How can a small helical protein grip a surface that mixes oily side chains with charges and exposed backbone? This site on cytidine deaminase, from the Terrabacteria group, poses that problem: nonpolar groups need covering, while polar groups need partners to replace the water they lose.

Target: MLLDAARTAATHAYAPYSRFEVGAALSTPTGEVFTGCNVENASFGETICAERVAVTTMVAAGHRSIDAIAVVGSTDPCWPCGACRQVLAEFGCRRVIVDGPEGPMEMEFTDLLPHAFGGPA

Starting binder: RKFVRVFEADVKQQIEIARNVAELNDLELLEGFAEYARREIALIAGGALPEDRPDVRRLRAELERAIEEILREKRAQ

Here is the predicted structure of the unmutated complex.
């Protein structure tokens, strides 16, 4: 399951400043899975979010479409960060899955970023 | 409203992180985070505009008040 992969990825996070460890796992429409964890920097603008690590890994492997992404953090729920919502939109992300207080929650991506630049084609 | 509930969680999360960063007792680091958190929340809110959203405005003000309070406490030390 994507949530399990995201949970595993979160254990590798580098978050000494926030102590907020995040993991992400995305799936392509054809079933490939790519993961990431956040990598903080003391200059917070240089922080790389877990979602972005997963997306860049996907593209580096030759895939350009996202079906779903699961995000897990220190709180329930942990939604994708603001900048990464636009990045997910670029590759046509359809669904977002998080841990909720009563179990997994799923949301249509357009509920997170209703007015994305460009939008999926 | 699903976006507003997500946005509320986004704001709460940034405030919690700010408190964690404040515990490191490094004012410059905390000030850098405050600037980052404001930018992140502005990016999320921009995806919800073009219309006036009082609940989004209220939540953004909540973030600002919380960050200002955390900074004020650390600057007084």
């Amino acid at each position: 399951m994507l949530l399990d992969a995201a949970r595993t990825a979160a254990t590798h996070a580098y978050a000494p400043y926030s102590r907020f460890e995040v993991g992400a796992a995305l799936s392509t429409p054809t079933g490939e899975v790519f993961t990431g964890c956040n990598v903080e920097n003391a200059s917070f603008g240089e922080t790389i979010c877990a979602e972005r690590v997963a997306v860049t890994t996907m593209v580096a492997a030759g895939h350009r479409s996202i079906d779903a992404i699961a995000v897990v953090g220190s709180t329930d729920p942990c939604w994708p960060c603001g900048a990464c919502r636009q990045v997910l939109a670029e590759f046509g992300c359809r669904r977002v899955i998080v841990d909720g207080p009563e179990g997994p929650m799923e949301m249509e991506f357009t509920d997170l970023l209703p007015h994305a630049f460009g939008g999926p084609a | 409203r699903k976006f507003v509930r997500v946005f509320e969680a986004d704001v709460k999360q940034q405030i919690e992180i700010a408190r964690n960063v404040a515990e490191l007792n490094d004012l410059e680091l905390l000030e850098g985070f405050a600037e980052y958190a404001r930018r992140e929340i502005a990016l999320i809110a921009g995806g919800a505009l073009p219309e006036d959203r009082p609940d989004v405005r209220r939540l953004r003000a909540e973030l600002e008040r919380a960050i200002e309070e955390i900074l004020r406490e650390k600057r007084a030390q």

Every structure and change in binding here comes from computer prediction, with nothing measured at the bench. Each mutant is built on, and compared with, the best design so far, called the current lead.

## Mutant 1: position 43

Problem: Would one expect L to F at position 43 to weaken binding?

Solution: No, comparable binding is predicted. On binder helix 2, the ring trades leucine's contact with target A83 for target G82 and Q86, apparently an even exchange. The lead stands.

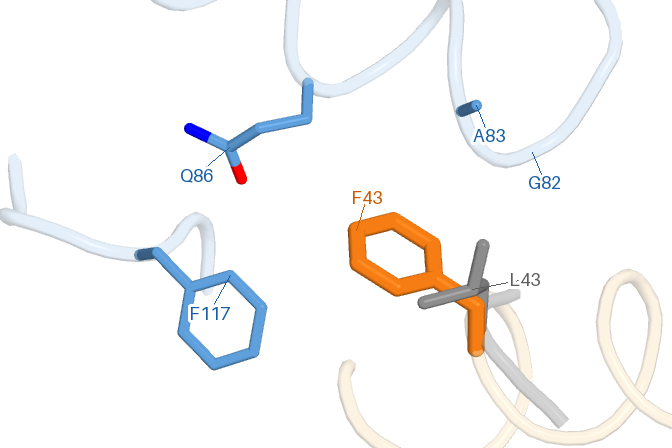
L to F at position 43 beside target G82, A83 and Q86, with the old side chain gray, the new orange and the target blue. Throughout, dashed lines are the polar contacts of just the one model drawn; only those that persist from model to model count as bonds in the text.

## Mutant 2: position 35

Problem: Say we put E to D at position 35 into the binder. Gain, loss or no real change?

Solution: No real change is predicted. Neither acid holds a lasting target contact from this spot on helix 2, so the swap is dropped.

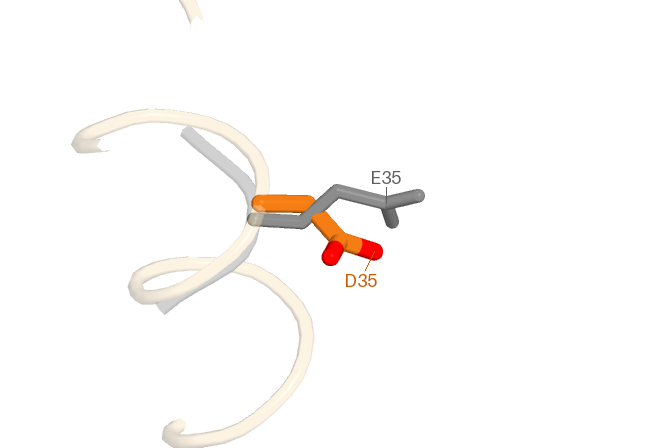
E to D at position 35, with no target residue near enough to draw.

## Mutant 3: positions 33 and 44

Problem: Do F to L at position 33 and I to Y at position 44 tend to improve or spoil binding?

Solution: They spoil it, by prediction. On helix 2, the original phenylalanine meets target F44, and the isoleucine meets target G82 and R85. The mutant cannot be placed reliably, leaving the cause unclear. Neither swap stays.

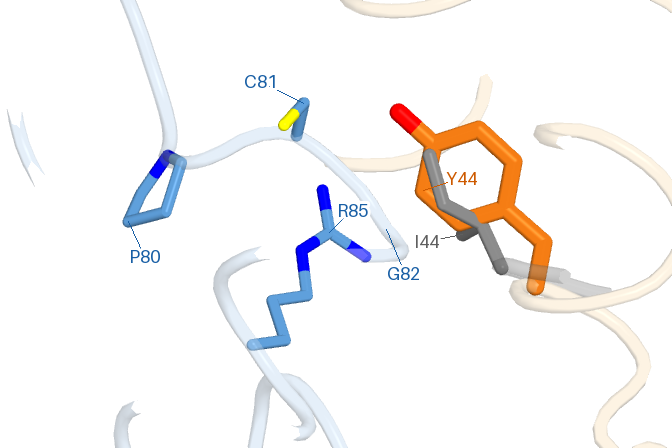
I to Y at position 44 beside target C81, G82 and R85.

## Mutant 4: position 9

Problem: Would A to P at position 9 be a step backward?

Solution: Yes, predicted binding worsens. Alanine only grazes target W79, and the mutant's placement is uncertain. Proline lacks a backbone NH and probably disrupts helix 1. Alanine stays.

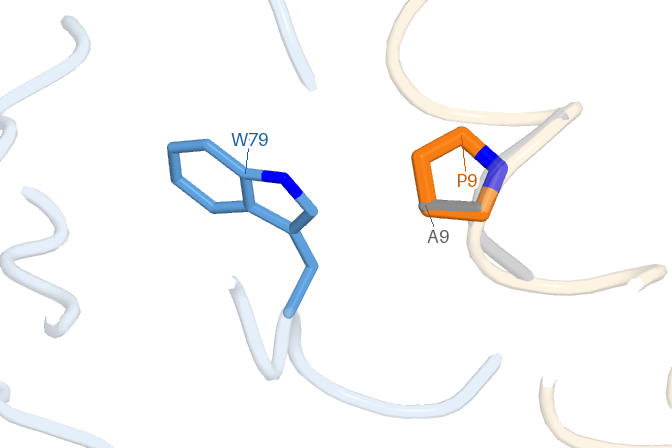
A to P at position 9 near target W79.

## Mutant 5: position 6

Problem: Should we anticipate weaker binding from V to A at position 6?

Solution: No, much better binding is predicted. On helix 1, valine touches target W79, M107 and L112, while alanine keeps W79. Binder A9, V21 and L43 gain contacts with target P77, S18 and G82, respectively, suggesting that less bulk lets the binder settle closer. This becomes the current lead.

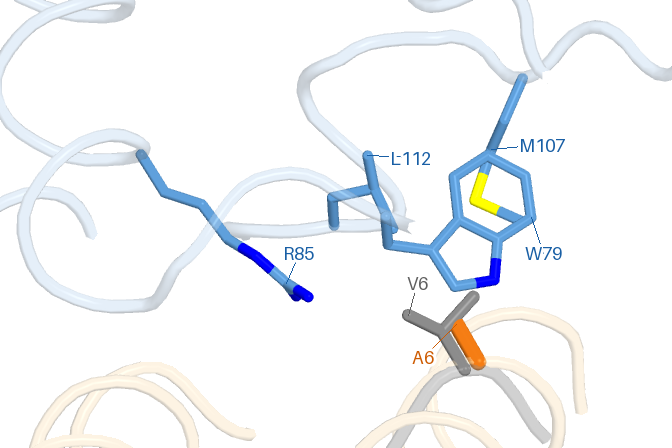
V to A at position 6 beside target W79, M107 and L112.

## Mutant 6: positions 13 and 47

Problem: Suppose we make Q to N at position 13 and G to S at position 47. Gain, loss or neither?

Solution: A predicted gain. On helix 1, the shorter amide keeps its hydrogen bond to target T75 and adds one to the backbone of target P77. On helix 2, serine exchanges glycine's backbone bond with target H115 for contact with target L113. Either swap could be responsible, and both join the lead.

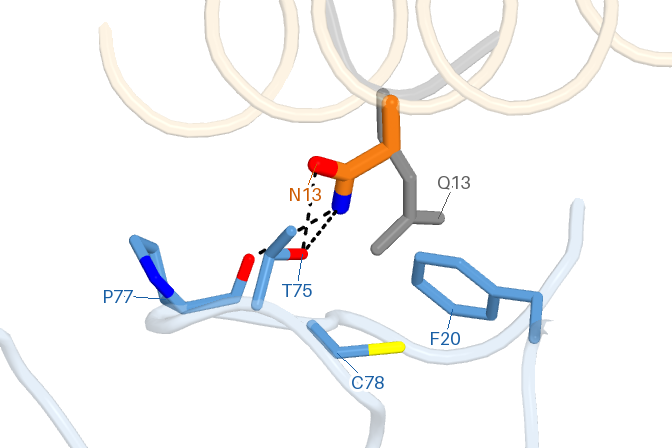
Q to N at position 13 beside target F20, T75 and P77.

## Mutant 7: position 29

Problem: Does L to I at position 29 help or harm binding?

Solution: It is predicted to help. This helix 2 residue keeps target Y17 and F44 but releases target A42. Binder L24 moves from target Y17 to S18 and R19, and binder N25 gains a hydrogen bond to Y17's backbone. Isoleucine's shape may let this loop fit better, and it joins the lead.

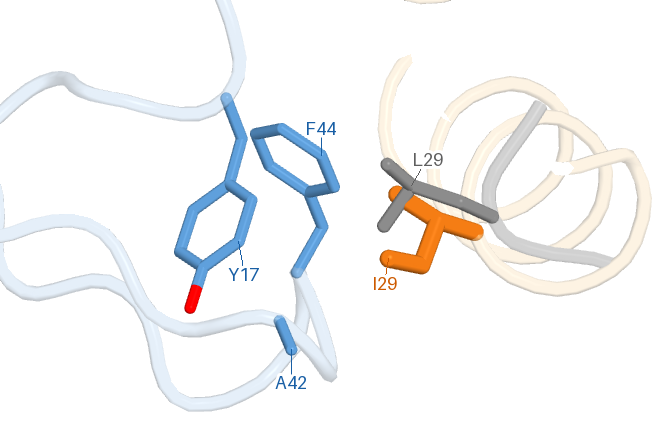
L to I at position 29 beside target Y17, A42 and F44.

## Mutant 8: position 49

Problem: Would L to R at position 49 set the binder back?

Solution: No, the prediction is more like standing still. From a binder loop, arginine keeps target P114 and reaches target H115, but forms no salt bridge. Leucine stays.

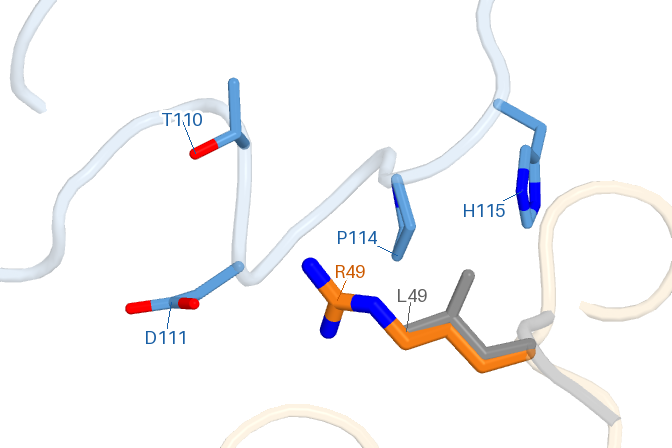
L to R at position 49 near target P114 and H115.

## Mutant 9: position 44

Problem: Would one expect I to Y at position 44, alone, to weaken binding?

Solution: Yes, far weaker binding is predicted. Tyrosine keeps target G82 and R85, even hydrogen bonding to R85. However, binder F3, E40 and L43 lose target P114, C81 and G82, respectively, so the ring may wedge the surfaces apart. Isoleucine stays.

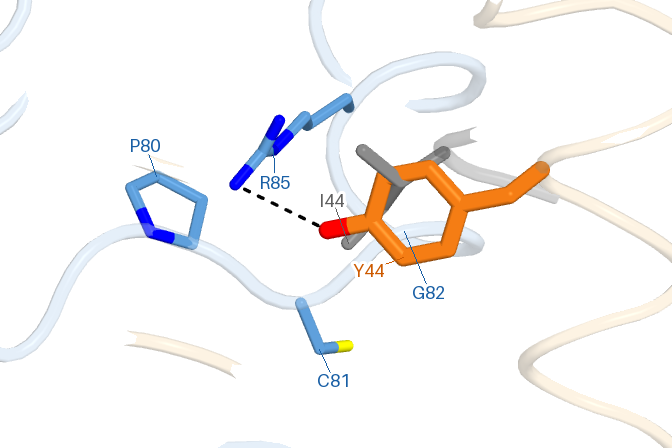
I to Y at position 44 beside target C81, G82 and R85.

## Mutant 10: position 40

Problem: Say we introduce E to Q at position 40. Gain, loss or no real change?

Solution: No real change is computed. From helix 2, both side chains touch target C81 and hydrogen bond to the backbone of target G82 and A83, so the charge seems dispensable. The lead keeps glutamate.

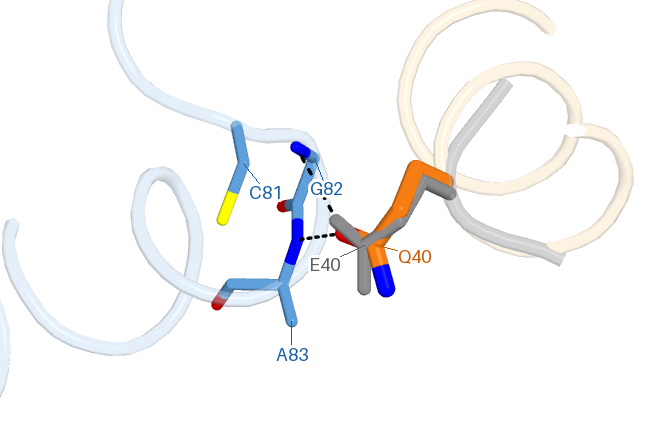
E to Q at position 40 beside target C81, G82 and A83.

## Mutant 11: positions 10 and 29

Problem: Do D to E at position 10 and I to W at position 29 improve or spoil binding?

Solution: They are predicted to spoil it badly. On helix 1, the longer acid loses aspartate's salt bridge to target R85. Tryptophan adds backbone hydrogen bonds with target N41 and A42, but binder N20 loses target S18. Either the lost bridge or the added bulk could be to blame. Both swaps are discarded.

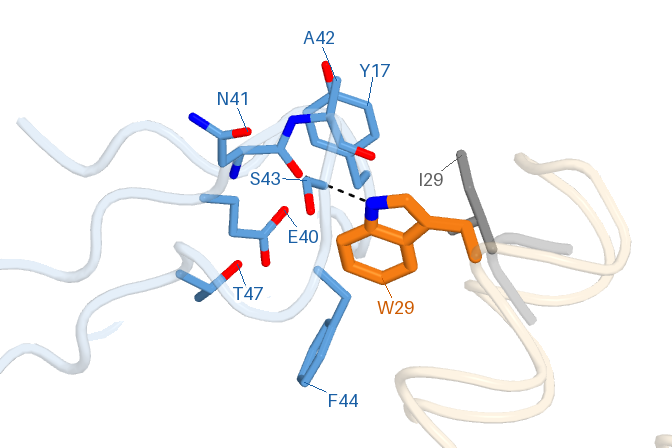
I to W at position 29 among target Y17, N41, A42 and F44.

## Mutant 12: positions 13 and 36

Problem: Would N to D at position 13 with Y to L at position 36 be a step backward?

Solution: Yes, modelled binding worsens. Aspartate keeps target T75 but loses the bond to target P77's backbone, plausibly because its side chain cannot donate a hydrogen bond. On helix 2, leucine still meets target F44, as tyrosine does. Their effects cannot be separated, and neither stays.

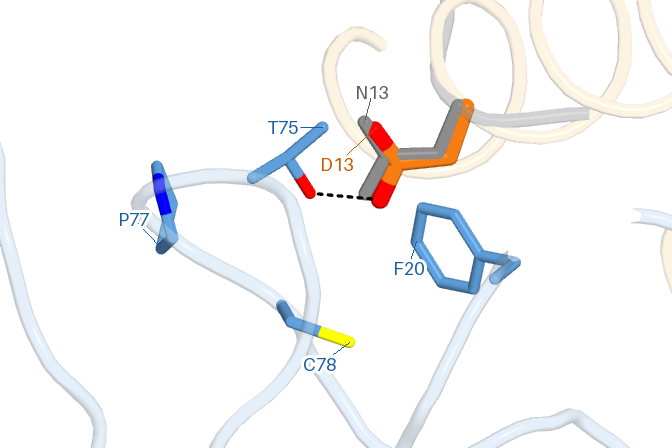
N to D at position 13 beside target T75 and P77.

## Mutant 13: positions 17 and 20

Problem: Should we anticipate weaker binding from I to V at position 17 with N to K at position 20?

Solution: Yes, weaker binding is expected. Both sit on helix 1. Valine still touches target F20, but lysine loses asparagine's hydrogen bond to target S18's backbone, and binder N25 loses its bond to target Y17. The pair may unsettle the fit along this loop, and is dropped.

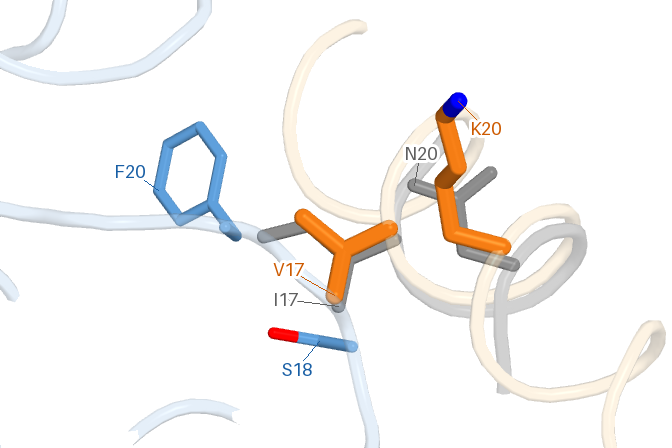
I to V at position 17 and N to K at position 20 beside target S18 and F20.

## Mutant 14: position 6

Problem: Suppose we make A to F at position 6. Gain, loss or neither?

Solution: A predicted loss. The ring adds target D111 and L112 to alanine's W79 and M107, but binder A9 loses target P77, and binder N13 loses its hydrogen bonds. As with valine, bulk seems to hold helix 1 away. Alanine stays.

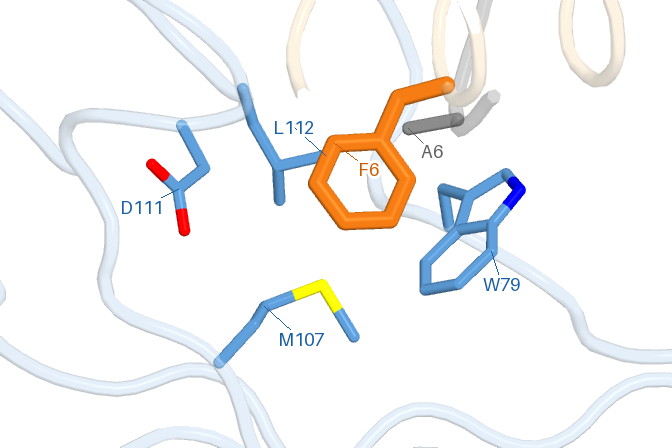
A to F at position 6 among target W79, M107, D111 and L112.

## Mutant 15: positions 10 and 36

Problem: Do D to P at position 10 and Y to H at position 36 help or harm binding?

Solution: They harm it greatly, by prediction. Proline removes the salt bridge to target R85 and may distort helix 1, while histidine keeps tyrosine's contact with target F44. Position 10 is the likelier cause, though it is not tested alone. Neither swap stays.

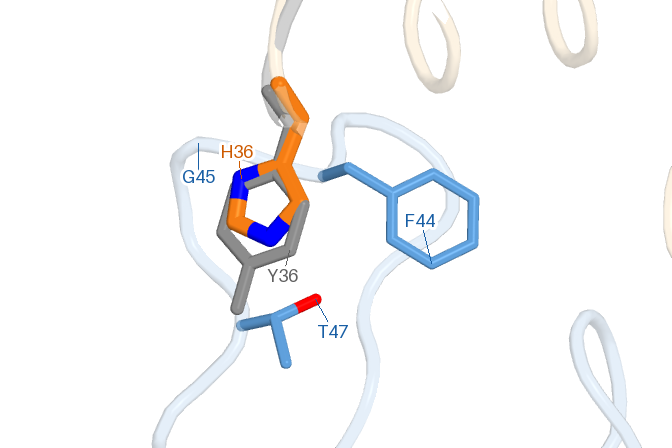
Y to H at position 36 beside target F44, G45 and T47.

## Mutant 16: position 49

Problem: Would L to Y at position 49 set the binder back?

Solution: No, predicted binding holds about level. Like arginine, tyrosine keeps target P114 and adds H115, suggesting a tolerant loop position. The lead is unchanged.

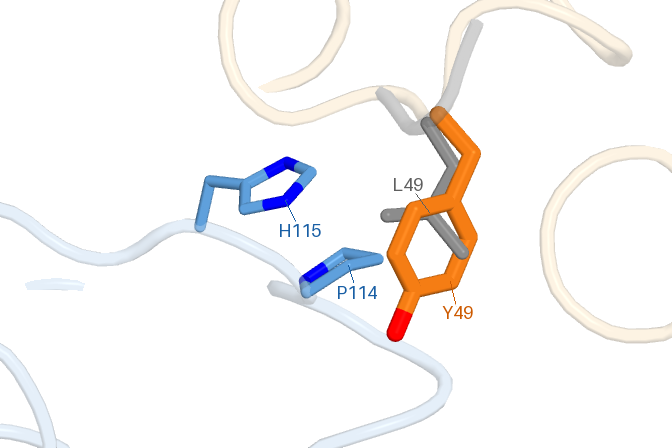
L to Y at position 49 near target P114 and H115.

## What this target wants

Mutant 7 is the best overall, with a confidently modelled interface and far better predicted binding than the start. It carries A6, N13, I29 and S47.

Final binder: RKFVRAFEADVKNQIEIARNVAELNDLEILEGFAEYARREIALIAGSALPEDRPDVRRLRAELERAIEEILREKRAQ

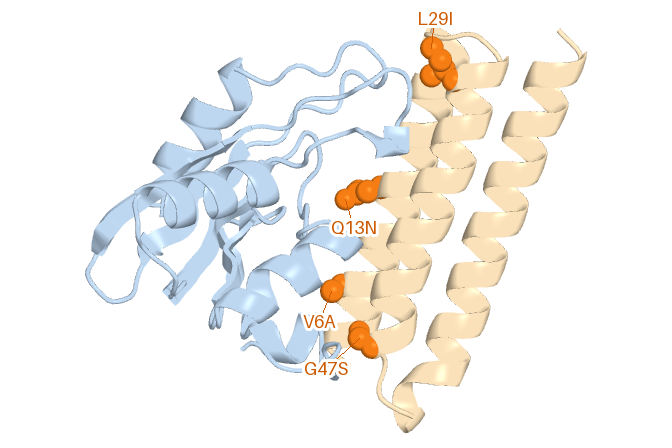
The final complex, with the target pale blue, the binder pale orange and the changed side chains as orange spheres.

The predictions favor a small side chain at binder position 6, against target W79, and isoleucine at 29 and 44, against target Y17 and R85, respectively. Binder F33 and Y36 cover target F44, though neither is tested alone.

They also favor keeping the polar fit: binder D10 with target R85, N13 with target T75 and P77, and N20 with target S18, although this evidence comes from paired swaps. Position 40 accepts an acid or an amide against the backbone of target G82 and A83. Positions 35, 43 and 49 tolerate the swaps tried.

The predictions argue against proline within helix 1 and large rings at binder positions 6 and 44, and possibly 29, where new local contacts come with losses elsewhere.